The binder covered a chemically mixed surface of the bacterial hydrolase TatD, where hydrophobic and aromatic side chains from helices and loops lay among charged and polar groups. The binder itself was a helical miniprotein of 64 residues. All structures and binding effects described here were computed, not measured.

Target sequence: MIDFHCHVDLFPMPERVADEIERSGTYVLSVTNTPKAFPRTAQLAKGRKRIRTALGLHPQLVSERHGELGLFRRLLGETRYVGEIGIDGGDEHAQHLKLQKEVFDEILHACANIGGRVMSIHSRHASGEVIEALGKRRDAGVAILHWFSGPLTHADRAVDIGAWFSVGLPMLKSRRAAAFINRIPRDRILTETDAPFVSTPGDHYPTGAVTETLIALSRLWDCDETETCRQLQANLRRLGGNAESLKLGTA

Starting binder sequence: MKYKKLTKSQRLKFQLLKNEITVEEFAKKNGIELDDVIHFFKEVYLKLTGGTEEEFEEYLKQFM

In the starting model, the binder's first helix lay against target Asn33, His58, Leu61 and Phe197, and its third helix reached target Pro12 and Pro196. Each round introduced one or more mutations into the parent, meaning the best binder up to that point, and the variant was compared with that parent.

## Round 1: K13Y, K47Y and T49S

Once K13Y, K47Y and T49S were in the sequence, predicted affinity was lower. Binder Lys13 had formed a salt bridge with target Glu64, Thr49 had rested on target Pro12, and Lys47 had only grazed the surface. The variant could not be placed reliably on the target. Losing the charge pair may have mattered, but the mutations were not separated.

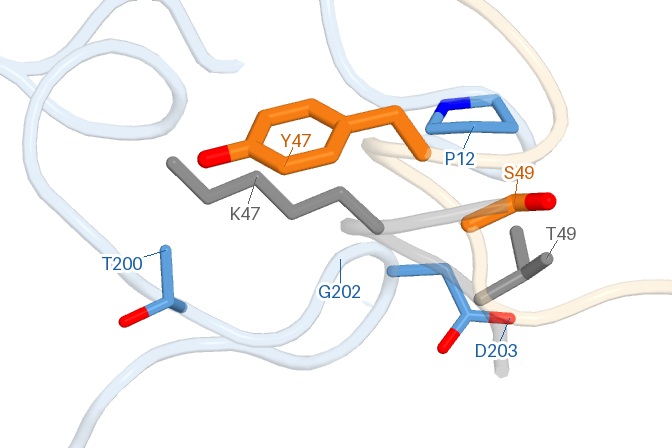
T49S and K47Y near target Pro12, Gly202 and Asp203, with old side chains in gray, new ones in orange and target residues in blue. Here and below, any dashes link polar atoms that lie close in one sampled model; some don't hold up in repeat predictions, and the text doesn't count them.

## Round 2: E20L

With E20L made, binding was predicted to be compromised. Binder Glu20, in the loop after the first helix, had formed a salt bridge with target Arg65 and hydrogen bonds to target Thr34 and the Ala37 backbone. No dependable complex emerged, but a leucine side chain could have supplied none of these polar interactions.

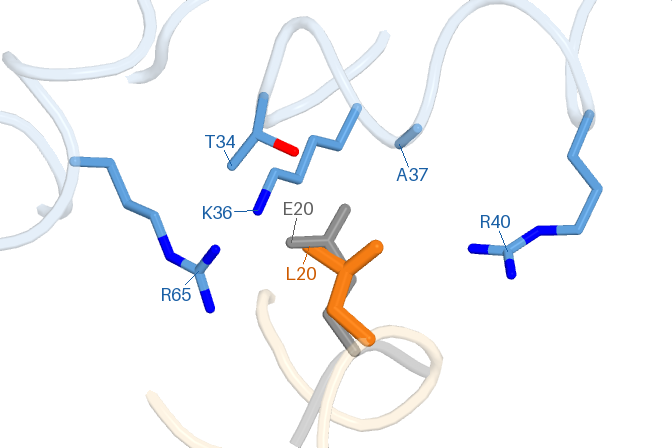
E20L beside target Thr34, Lys36, Ala37, Arg40 and Arg65.

## Round 3: N19G

When the binder underwent N19G, its complex was expected to form less readily. Binder Asn19 had hydrogen-bonded to the backbone of target Asp9. Glycine removed that side chain and may also have loosened the loop, although the variant's placement was uncertain.

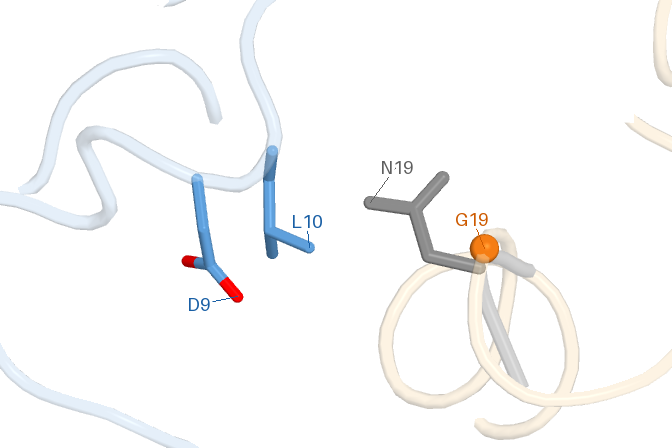
N19G beside target Asp9 and Leu10.

## Round 4: S9N, L16H and K18F

Following S9N, L16H and K18F, modelled binding was reduced. Binder Ser9 had hydrogen-bonded to target His93, Leu16 had nestled among target Asn33, His58, Leu61 and Phe197, and Lys18 had bonded to the backbone of target Leu10. Without a trustworthy structure, the loss could not be traced to any one of these first-helix changes.

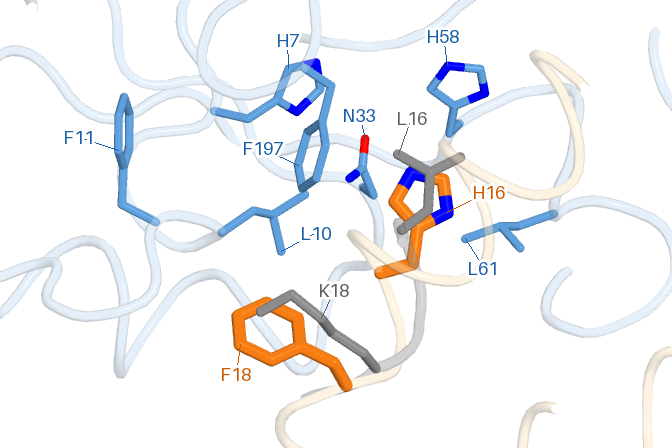
L16H and K18F among target Leu10, Asn33, His58, Leu61 and Phe197.

## Round 5: K47L

The binder bearing K47L was predicted to hold the target less well than the parent. Binder Lys47, in the third helix, had merely brushed target Pro201 and Gly202, and the variant had no well-defined binding position. Such marginal contacts did not explain the result.

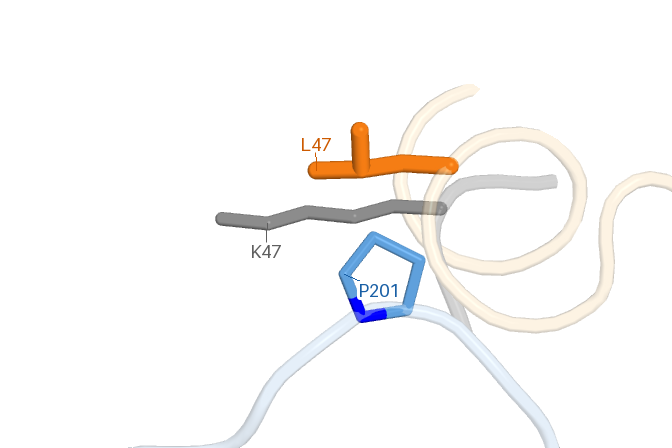
K47L overlaid on the parent's pose, near target Pro201.

## Round 6: K47Q

Once K47Q was in place, computed affinity fell, and the complex was again poorly defined. Polar glutamine and nonpolar leucine had thus both fared worse than lysine. Each removed a positive charge, which may have been useful, though no salt bridge in the parent supported that inference.

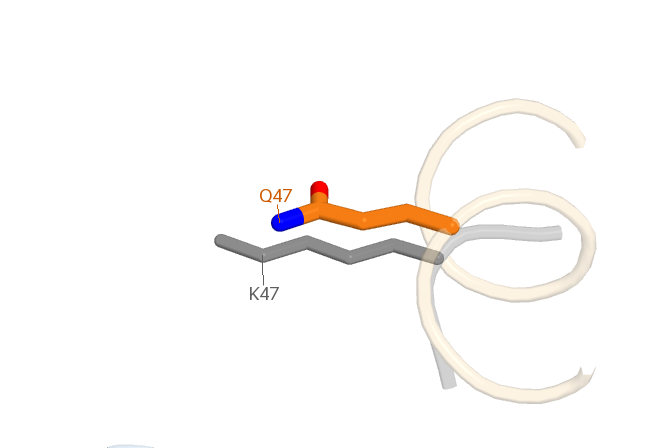
K47Q overlaid on the parent's pose, with no target residue close enough to be drawn.

## Round 7: S9N, K13S and L17Y

With S9N, K13S and L17Y introduced, binding was expected to suffer. The mutations altered the binder's hydrogen-bond partner for target His93, removed the charge facing target Glu64, and enlarged a side chain lying against target Leu61. The new contacts were unresolved, as was each mutation's share of the loss.

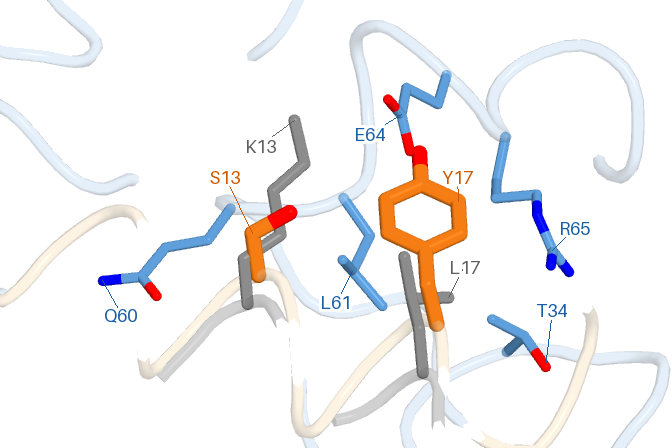
L17Y and K13S overlaid on the parent's pose, near target Leu61, Glu64 and Arg65.

## Round 8: L17K

After the binder underwent L17K, the complex was predicted to form less readily. Binder Leu17 had made a hydrophobic contact with target Leu61. A charged lysine plausibly suited that neighbour poorly, particularly with target Arg65 nearby, but no reliable geometry was available to confirm this.

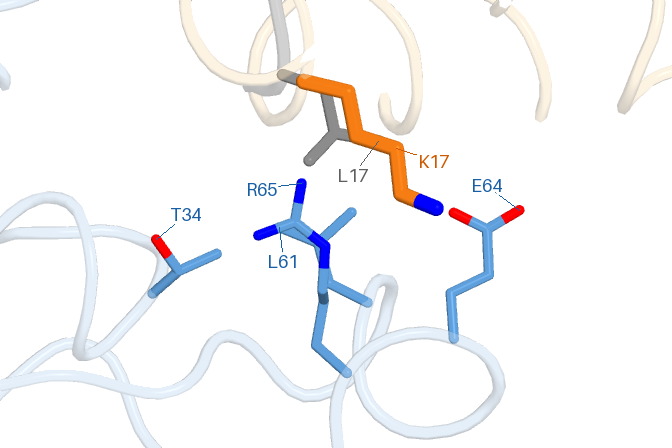
L17K overlaid on the parent's pose, near target Thr34, Leu61, Glu64 and Arg65.

## Round 9: L16N

Following L16N, predicted binding was essentially unaltered. Binder Asn16 hydrogen-bonded to target Asn33 and still lay against it and target Leu61, but lacked leucine's contacts with target His58 and Phe197. Elsewhere, binder Tyr45 and Thr49 gained contacts with target Pro12 and Met13, respectively, and binder Lys47 bonded to target Ser199, while binder Leu48 lost its backbone bond to target Asp203. Gains and losses may have balanced, suggesting that position 16 did not require a hydrophobic residue. The starting design remained the parent.

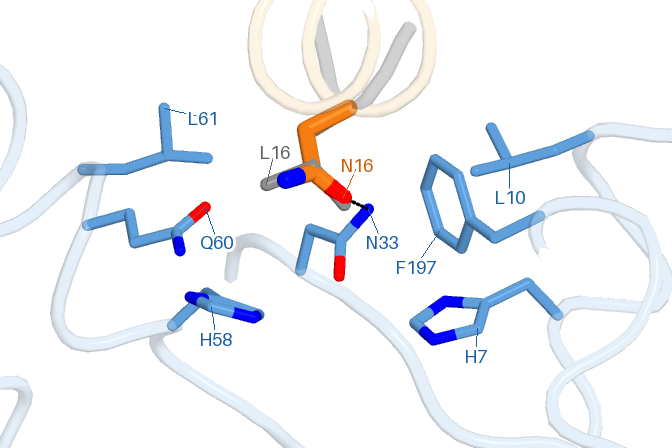
L16N among target Asn33, His58, Leu61 and Phe197.

## Round 10: L17Y

The binder bearing L17Y alone was computed to bind less well than the parent, and its orientation was uncertain. With both tyrosine and lysine disfavored, the contact with target Leu61 appeared to suit a moderately sized aliphatic side chain.

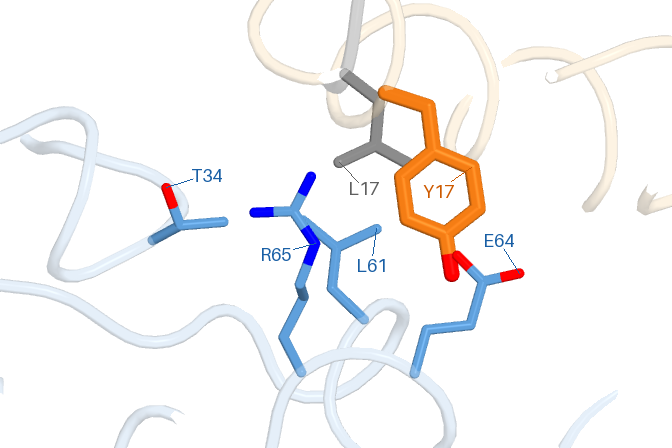
L17Y overlaid on the parent's pose, near target Thr34, Leu61, Glu64 and Arg65.

## Round 11: S9T

Once S9T was in the sequence, predicted affinity dropped. Binder Ser9 had sat against target Glu92 while hydrogen-bonding to target His93. Threonine retained a hydroxyl, so its branching may have crowded the site or strained the helix; the model was too uncertain to tell.

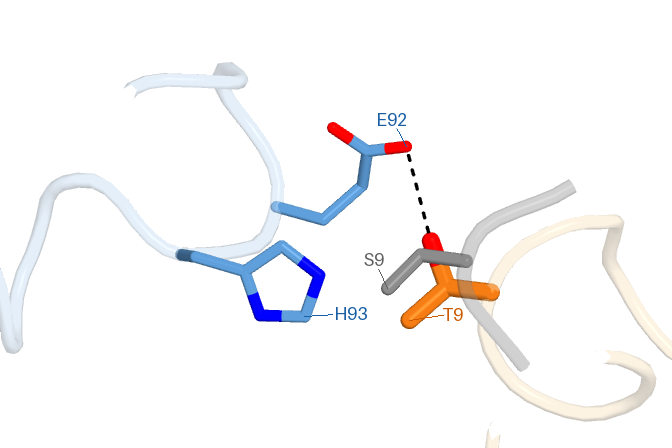
S9T beside target Glu92 and His93.

## Round 12: E20M

With E20M made, modelled binding was impaired, and no convincing arrangement was found. Methionine, though more flexible than leucine, was equally unable to pair with target Arg65. Both results suggested that glutamate's polar bonds outweighed any repulsion from nearby target Glu68.

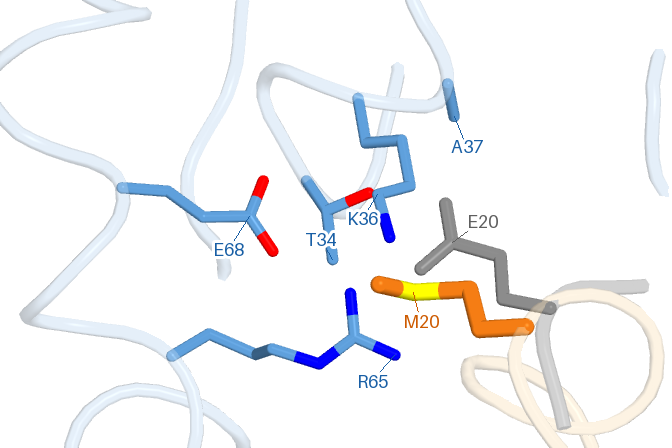
E20M overlaid on the parent's pose, near target Thr34, Lys36, Arg65 and Glu68.

## Round 13: Q15I, L16F and E20I

When the binder underwent Q15I, L16F and E20I, its complex was expected to assemble less readily. Binder Gln15 and Leu16 had both touched target Phe197, but their replacements could not be located with confidence. Removing binder Glu20 had already been unfavorable twice and might have sufficed here, leaving the other mutations' effects unknown.

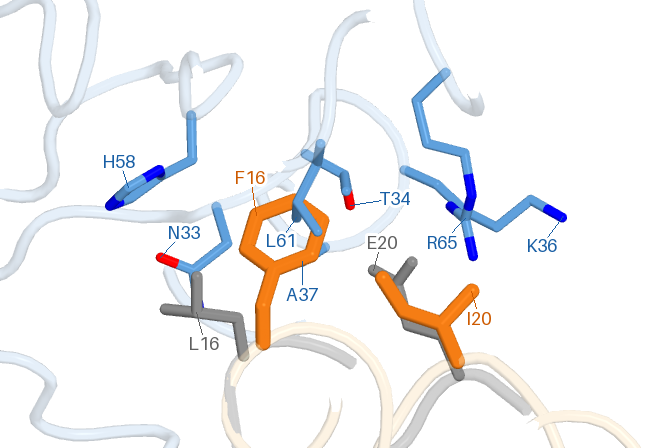
L16F and E20I overlaid on the parent's pose, near target Asn33, His58, Leu61 and Arg65.

## Round 14: T49Y

Following T49Y, computed binding was weakened. Binder Thr49 had fitted against target Pro12. A much larger aromatic ring may have been hard to accommodate beside that loop, although the variant gave no dependable structure.

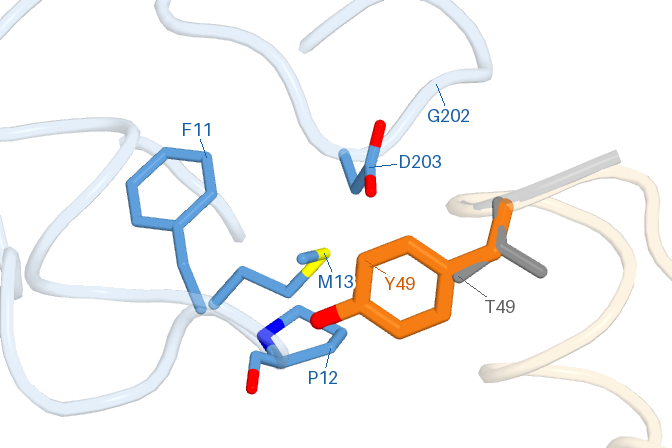
T49Y overlaid on the parent's pose, near target Phe11, Pro12 and Met13.

## Round 15: N30L

The binder bearing N30L was predicted to adhere less well than the parent. Binder Asn30, in the second helix, had made only glancing contact with target Glu64, and leucine's position was unresolved. The contacts offered no clear explanation, and the starting design was retained.

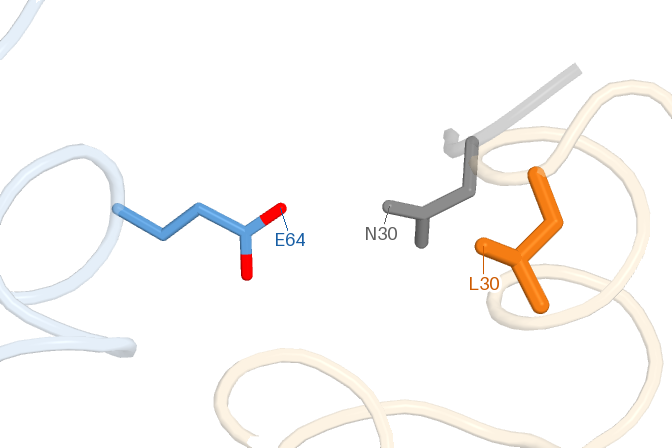
N30L overlaid on the parent's pose, near target Glu64.

## Round 16: Q15L

Once Q15L was in the sequence, predicted affinity was far higher. Binder Leu15 lay against target Phe197, as glutamine had, but presented a wholly nonpolar side chain to the ring. Better hydrophobic burial probably explained the gain, which came despite the loss of a backbone hydrogen bond between binder Leu48 and target Gly202. The similar isoleucine in round 13 had been accompanied by mutations that could have masked any benefit. The Q15L variant became the parent.

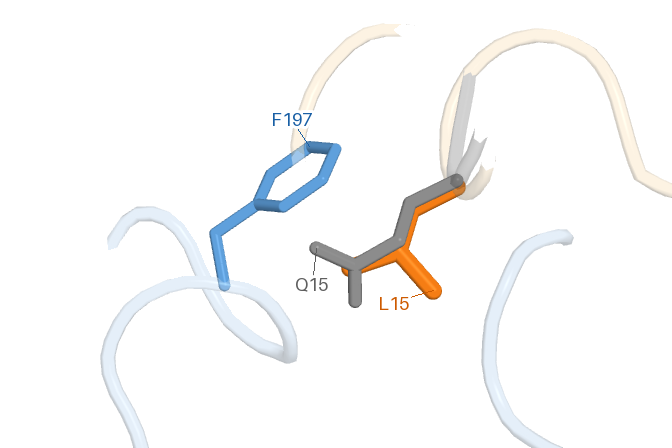
Q15L beside target Phe197.

## Round 17: K8R, L16S and V44H

With K8R, L16S and V44H added, binding was predicted to improve greatly. Neither Lys8 nor Val44 of the binder had made steady contact. Arg8 now formed a salt bridge with target Asp194 and leaned on target Phe197, a dual role suited to its flat, charged guanidinium group. His44 hydrogen-bonded to the backbone of target Leu10 and lay against target Pro12 and Pro196. The small Ser16 gave up leucine's packing but hydrogen-bonded to target Asn33.

The binder also shifted. Its Leu12 gained contacts with target His58 and Leu61, its Ser9 left target Glu92 and formed the bond to target His93 also seen in the starting model, and its Lys18 parted from target Leu10. No single mutation could be credited, and all three were carried forward with Q15L.

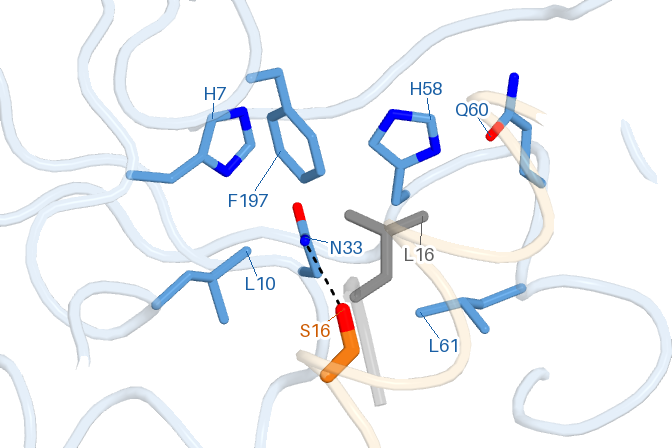
L16S among target Asn33, His58, Leu61 and Phe197.

## Round 18: T7Y, R11Y and L12D

When the binder underwent T7Y, R11Y and L12D, its complex was predicted to form far less readily, and the parent was kept. Binder Thr7 and Arg11 had only skimmed target Glu92 and Phe197, respectively, whereas Leu12 had sat among target Asn33, His58, Leu61 and Phe197. Placing a carboxylate there was the likeliest cause, although L12D was not tested alone and no reliable complex was obtained.

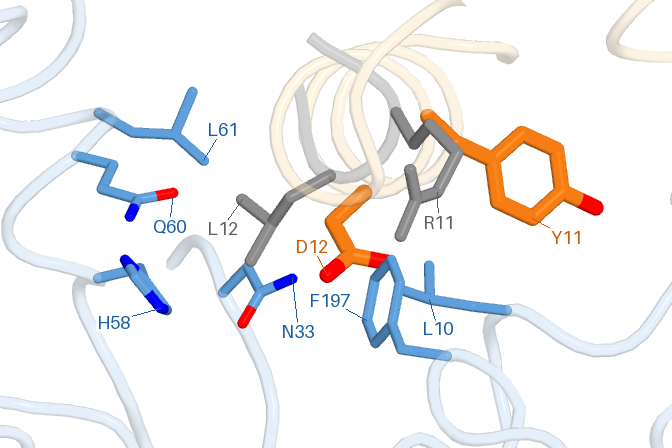
L12D and R11Y overlaid on the parent's pose, near target Asn33, His58, Leu61 and Phe197.

## What the predictions favored

The best design overall was that of round 17, which carried K8R, Q15L, L16S and V44H and was predicted to bind far better than the starting design.

Final binder sequence: MKYKKLTRSQRLKFLSLKNEITVEEFAKKNGIELDDVIHFFKEHYLKLTGGTEEEFEEYLKQFM

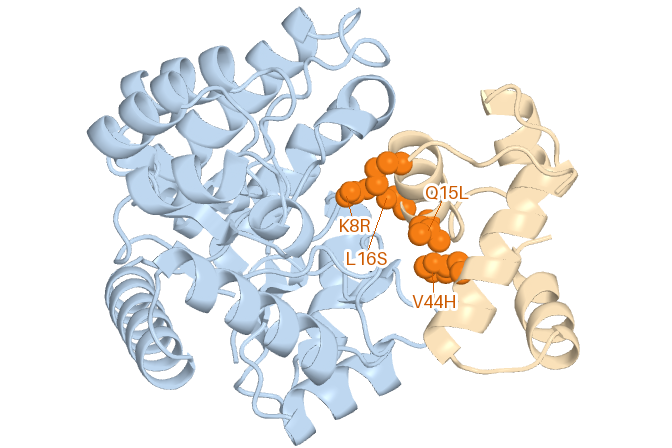
The whole final complex, with the target in pale blue, the binder in pale orange and the side chains changed by K8R, Q15L, L16S and V44H as orange spheres.

The predictions favored hydrophobic cover for target Phe197 and its neighbours, supplied by binder Leu12 and Leu15; leucine at position 15 was the only benefit isolated by a single mutation. A second patch, around target Pro12, Met13 and Pro196, was covered by binder His44, Tyr45, Leu48, Thr49 and Tyr59.

Around these patches, the favored design matched the target's charged and polar groups. Binder Arg8 paired with target Asp194, binder Lys13 and Lys29 with target Glu64, and binder Glu20 with target Lys36 and Arg65. Hydrogen bonds joined binder Ser9 to target Gln60 and His93, and binder Lys47 to target Ser199, while position 16 accepted a small polar partner for target Asn33. Arg8, Ser16 and His44 were supported only as a set.

In the backgrounds tested, the predictions argued against hydrophobic replacements for binder Glu20 or Asn30, lysine or tyrosine at 17, threonine at 9, glycine at 19, tyrosine at 49 and neutral residues at 47. More tentatively, they argued against a negative charge at position 12, within the hydrophobic centre of the interface.